# Strand pairing and helix packing against an ABM domain

The target is an ABM domain-containing protein from Actinomycetes. Its binding site centers on a β-strand near the C-terminus, together with neighboring strands that present several arginines.

Target sequence: MIRIRGELVCADAAESDAVDHHLPEHAERTRAEPGCLAFEVVPTADPLVWRVDELFRDDDAVGAHRERMDGSAWARATAGIERRYAQVVTEAETG

Starting binder, 82 residues: GADVPPGAGLRTTVEFRFERYRDADGNLPERPPIRVTAWVPAALLDEFQDVVLEVVESLDPDRPEIPVIEVTEDGIRARIER

Predicted starting complex, target first:
């Protein structure tokens, strides 16, 4: 499983409004992807910062997600927003 | 393993990626990712994920910083060494 966690760090209210405006459709489409196990983008106490938490089955699922987003309204509207992400890969139980 | 036996938890690899981190001038300079591997007990995976976020929030990719994440049976601790 691959978990992506981090923050969207908006420069101003216009960027944060773009996140808020496009998030419902983006989340709906992401959660509908076969390899998406969980997806959240939620506001924080800072109005310019959004918490991101995404869970995908494997690398192929992450790749499919990125291909679907390429050229999307979400991708265009949020392209300039700084992202501070870490990817966490957890392997199957060992023993 | 004298300290922690192999297979005591789930093998977990963290990759901190800097491709979307802007510098003070607004540029996207090339920066290598930082990778950390740890064996994390299943009961501590949520705590480990929270510690990863704390490192994301404090790590400065434009300084020589090394994240150190310590996993014990009792908990997860993180620090950044400069």
């Amino acid at each position: 499983m691959i978990r992506i966690r981090g923050e969207l760090v908006c420069a101003d209210a216009a960027e944060s409004d773009a996140v808020d405006h496009h998030l419902p459709e983006h989340a709906e489409r992401t959660r509908a992807e076969p390899g998406c196990l969980a997806f959240e983008v939620v506001p924080t106490a800072d109005p310019l910062v959004w918490r991101v938490d995404e869970l995908f089955r494997d690398d192929d699922a992450v790749g499919a997600h990125r291909e679907r987003m390429d050229g999307s309204a979400w991708a265009r509207a949020t392209a300039g927003i700084e992202r501070r992400y870490a990817q966490v890969v957890t392997e199957a139980e060992t023993g | 393993g004298a300290d922690v036996p192999p297979g005591a938890g789930l093998r977990t690899t963290v990759e901190f990626r800097f491709e979307r981190y802007r510098d003070a001038d607004g540029n996207l300079p090339e920066r290598p990712p930082i990778r950390v591997t740890a064996w994390v007990p299943a009961a501590l995976l949520d705590e480990f994920q929270d510690v990863v976020l704390e490192v994301v929030e404090s790590l400065d990719p434009d300084r020589p910083e090394i994240p150190v994440i310590e996993v014990t049976e009792d908990g997860i601790r993180a620090r950044i060494e400069r």

The binder's first strand pairs with the target's Q87, V89 and E91 through backbone hydrogen bonds, while its first helix lies across target residues including R3, R5, A86 and V88. All structures and binding effects described here are inferred by computation, not observed in experiments. Each round ranks one change against the parent, the best design up to that point.

## The paired strand

Round 1 makes V14Y in the binder's first strand, where valine rests against the target's V88. The change is flagged as probably binding far more loosely than the parent. No reliable bound arrangement emerges, but a plausible reading is that tyrosine is too large for the space beside V88.

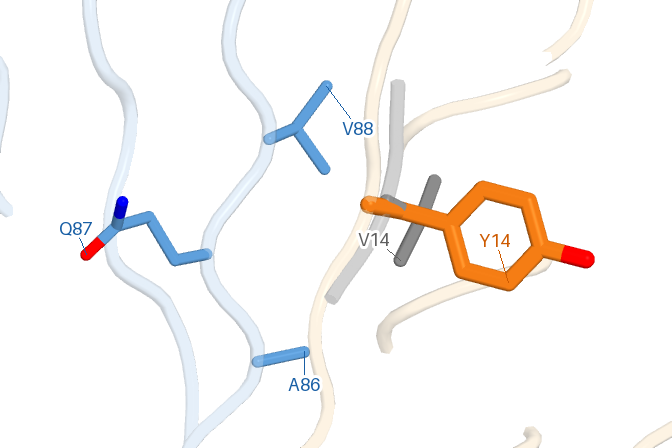
V14Y near target A86, Q87 and V88, with the old side chain in gray, the new one in orange and target residues in blue. The close-ups each come from a single predicted structure, whose polar contacts are dashed; the description keeps to bonds found in a majority of the models.

Round 2 replaces the same valine, and its contact with V88, through V14E. This form of the binder is predicted to grip far less tightly, and its placement is uncertain. Glutamate would bring a charge against a nonpolar partner. Both substitutions suggest a need for a compact hydrophobic side chain, and valine stays.

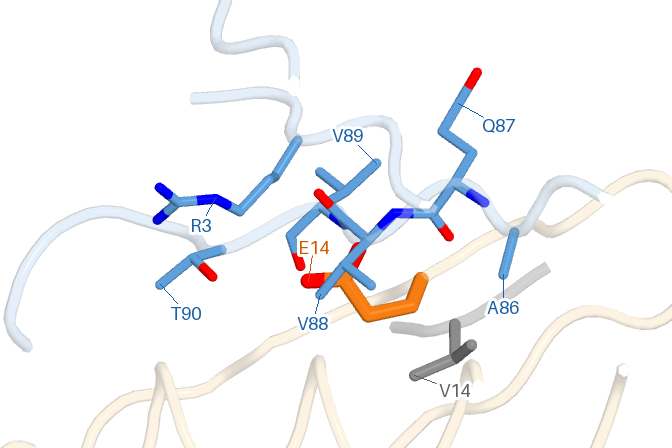
V14E laid onto the parent's pose, near target R3 and A86 through T90.

Round 3 introduces L10K near the start of the strand, where leucine touches the target's T90 and E93. The computed effect on binding is detrimental, and no dependable complex results. Lysine could in principle pair with E93, but leucine's branched nonpolar surface may be worth more here.

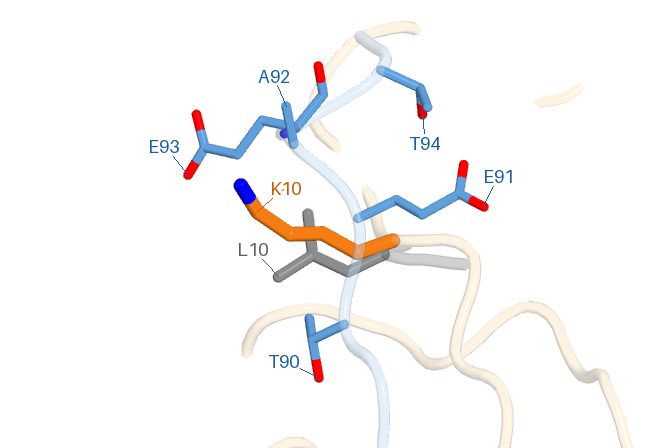
L10K superimposed on the parent's pose, beside target T90 through T94.

Round 4 concerns T13S, at a binder residue whose backbone bonds to that of the target's V89. Predicted binding worsens, and the new contacts cannot be assigned. Serine offers the same backbone groups, so the likely cost is the loss of threonine's β-branching, which favors an extended strand. The starting design remains the parent.

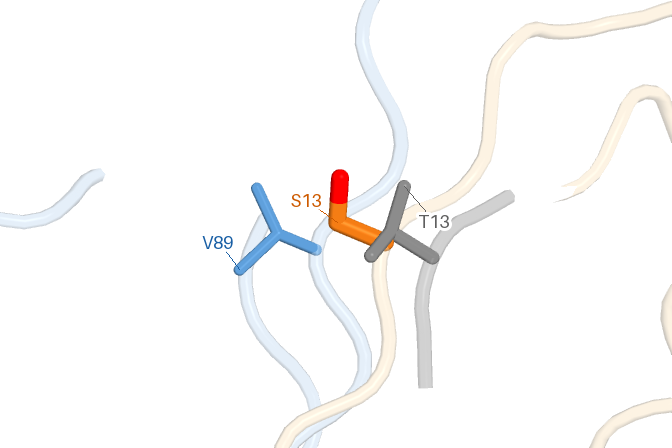
T13S opposite target V89.

## Around target R5, R84 and A86

Round 5 places V56N in the binder's helix, where valine lies against the target's R84 and A86. Think of it as a predicted upgrade to binding, and it is carried forward. Asparagine keeps the A86 contact and forms a hydrogen bond to the backbone of R84. Elsewhere, binder R17 meets target Q87, while target R51 loses its contact with binder L53 and its salt bridge with binder E57. The gain probably comes from a short amide satisfying a backbone polar group, which valine cannot do.

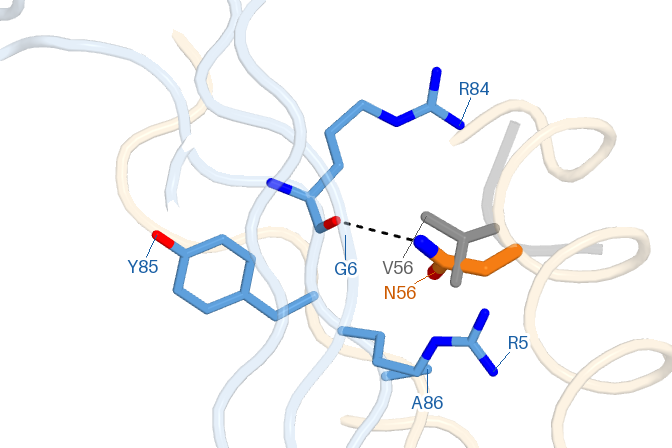
V56N among target R5, G6, R84, Y85 and A86.

Round 6 makes F18D in the binder's first strand, at a phenylalanine with no consistent target contact in this parent. Once it is made, the binder is expected to grip far more loosely, and it has no well-defined position on the target. Direct contacts do not explain this. The ring may support the binder's own fold, and aspartate is also a poor strand former.

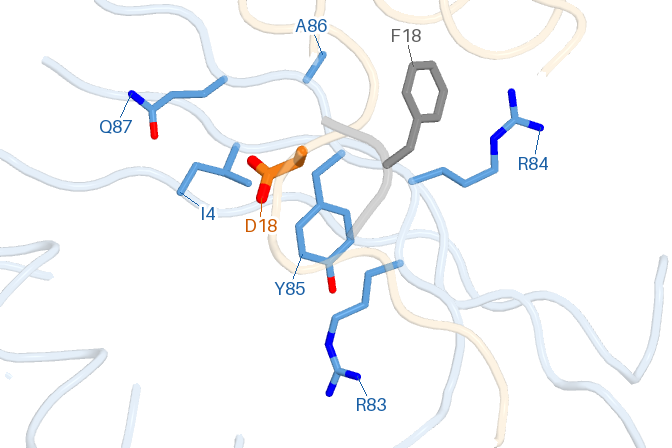
F18D laid onto the parent's pose, near target I4 and R83 through Q87.

Round 7 tries L53F at a helix leucine that leans on the target's R5. The calculation flags this variant as probably much looser than the parent and yields no trustworthy complex. Both side chains are hydrophobic, so shape is the likelier cause: a larger, rigid ring may keep the helix from settling against the sheet.

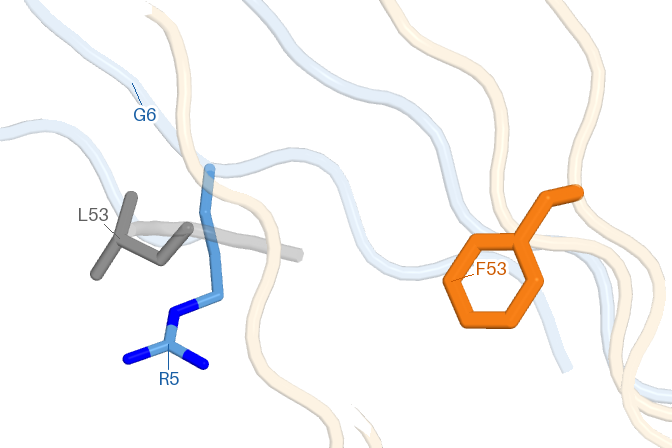
L53F superimposed on the parent's pose, beside target R5 and G6.

Round 8 introduces L59N in the loop after the binder's helix, where leucine makes no lasting contact with the target. The L59N form is predicted to hold the target far less tightly, with its docking unresolved. No lost contact accounts for this, though leucine may anchor the end of the helix within the binder.

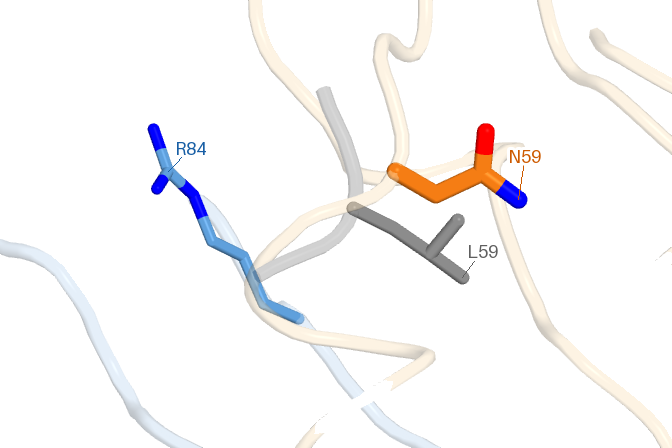
L59N near target R84.

Round 9 makes F16V, replacing a ring on the binder's first strand that covers the target's A86. The modelled effect on binding is strongly detrimental, and no clear bound geometry remains. Valine suits a strand, but probably cannot fill the space next to a partner as small as alanine. The parent still carries V56N alone.

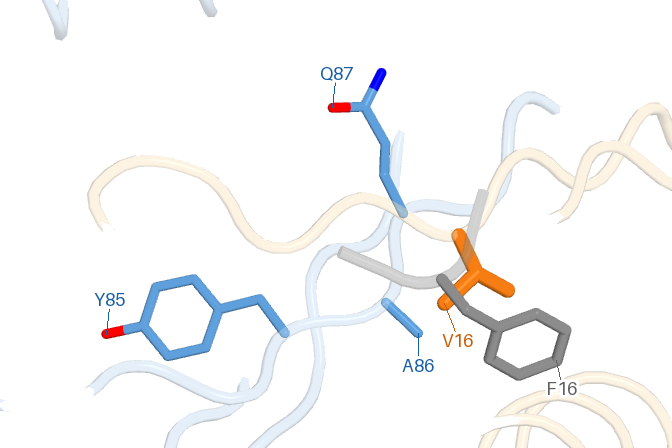
F16V beside target Y85, A86 and Q87.

## Beside the target's C-terminal tail

Round 10 concerns W39R on the binder's second strand, where tryptophan has no regular target partner. Predicted binding improves, and the change joins V56N in the parent. The new arginine only grazes the target's E93. Attraction to the acidic tail is a reasonable explanation, although so light a contact leaves the cause uncertain.

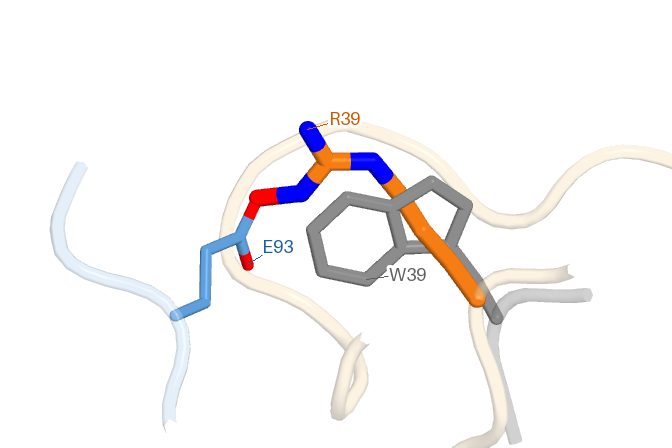
W39R near target E93.

Round 11 puts G9W at the start of the binder's first strand, where glycine just brushes the target's E93. It counts as a computed upgrade to binding and is kept alongside V56N+W39R. Tryptophan itself makes only glancing contact with E93, and the differences appear elsewhere. Binder R11 gains a salt bridge to E93, binder Y21 gains contact with target R83 and a hydrogen bond to R84, and binder T12 loses contact with target T90. Replacing a flexible glycine may steady the strand, which would make the benefit indirect.

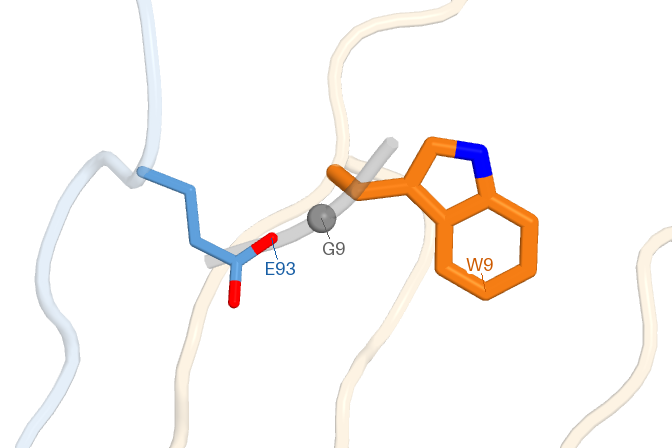
G9W near target E93.

## Along the target's arginine-rich surface

Round 12 makes Q49D in the binder's helix. Glutamine touches the target's R3 and V88, and its backbone hydrogen-bonds to R5. With the change made, the binder is expected to grip about as tightly as the parent, which is retained. Aspartate exchanges those contacts for a salt bridge with R3, while binder R11 loses its bridge to E93 and binder Y21 its hydrogen bond to R84. The new charge pair may roughly offset what is lost.

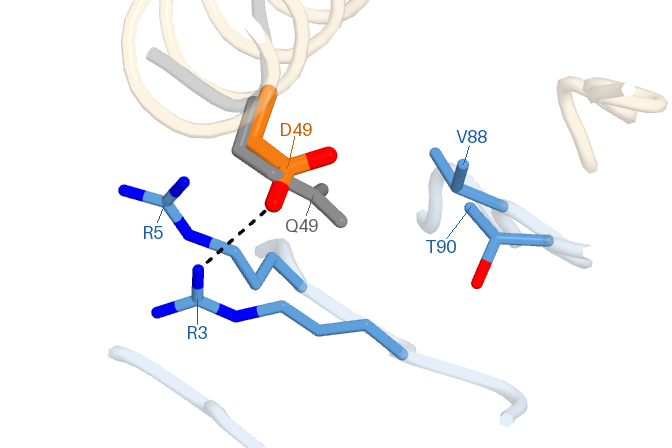
Q49D among target R3, R5, V88 and T90.

Round 13 tries E15T, where the binder's strand pairs with the backbone of the target's Q87. Its binding is flagged as probably indistinguishable from the parent's, so glutamate stays. Threonine preserves the backbone bond, which likely matters more here than the side chain. Binder R11 shifts its salt bridge from target E93 to E91, binder R17 no longer sits near the like charge of target R66, and binder R20 loses its hydrogen bond to the backbone of target A79.

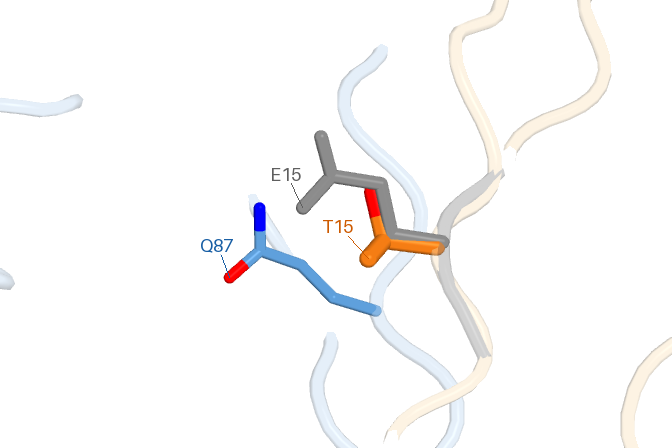
E15T opposite target Q87.

Round 14 introduces D50E at a helix aspartate that forms a salt bridge with the target's R5. The D50E form is modelled as gripping about as tightly, and it is not adopted. Glutamate makes the same bridge, suggesting that the flexible arginine accommodates either length of acid.

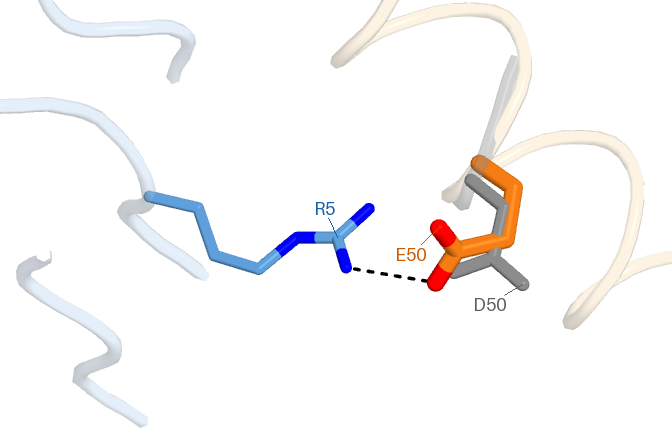
D50E beside target R5.

Round 15 makes F18Y at the binder's strand phenylalanine, which in the current parent rests against the target's R84. The predicted effect on binding is neutral, and the parent stands. Tyrosine keeps that contact, although the binder-to-target pairs R11–E93, R20–A79 and Y21–R83 lose their salt bridge, hydrogen bond and packing, respectively. Set beside F18D, this suggests that the ring matters and that an added hydroxyl is tolerated.

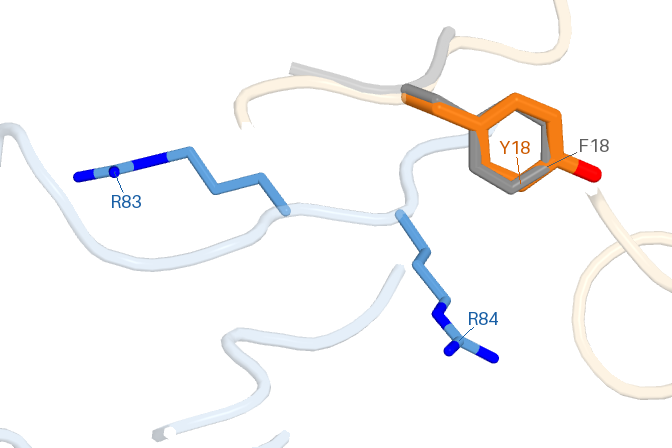
F18Y beside target R83 and R84.

Round 16 concerns Y21F in a binder loop, where tyrosine lies against the target's E82, R83 and R84 and hydrogen-bonds to R84. Predicted binding holds about level, and tyrosine is retained. Phenylalanine keeps the packing without the hydrogen bond, so the hydroxyl appears to contribute little.

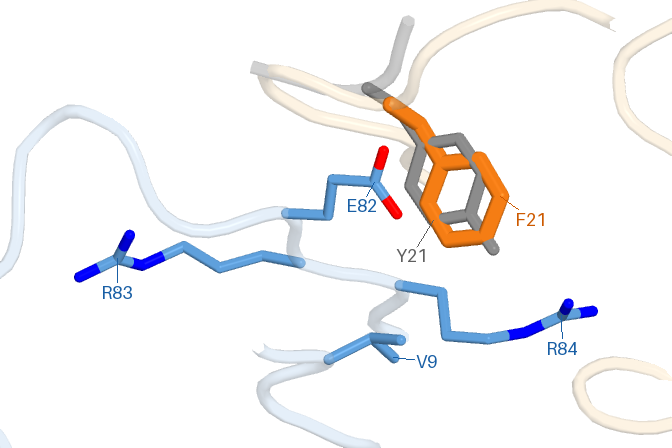
Y21F among target V9, E82, R83 and R84.

## The interface as a whole

The best design in the series is G9W+W39R+V56N. It is predicted to bind far better than the starting design, and its interface is modelled with confidence.

Final binder: GADVPPGAWLRTTVEFRFERYRDADGNLPERPPIRVTARVPAALLDEFQDVVLEVNESLDPDRPEIPVIEVTEDGIRARIER

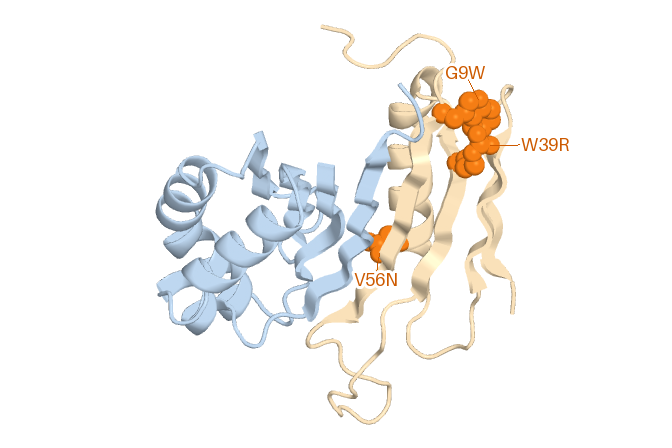
The final complex, with the target in pale blue, the binder in pale orange and the side chains of G9W+W39R+V56N as orange spheres.

The predictions favor a binder that extends the target's sheet, with the backbones of binder R11, T13, E15, R17 and E19 pairing with target E91, V89, Q87, Y85 and R83. Along this binder strand they prefer tryptophan to glycine at 9, leucine to lysine at 10 and threonine to serine at 13. They also favor compact valine at 14 against V88, a large ring at 16 against A86, and either phenylalanine or tyrosine at 18 beside R84.

Elsewhere on the binder, they favor leucine at 53 against target R5, asparagine at 56 to bond with the backbone of R84, and arginine at 39, which forms a salt bridge with E93 in the final model. There is latitude for glutamate or threonine at 15, either ring at 21, glutamine or aspartate at 49, and either acid at 50.

The changes to avoid, on these predictions, are bulk or negative charge at 14, a small side chain at 16, a phenyl ring at 53, and small polar replacements for F18 or L59. A hydrophobic residue can matter to predicted binding even when it shows little contact with the target.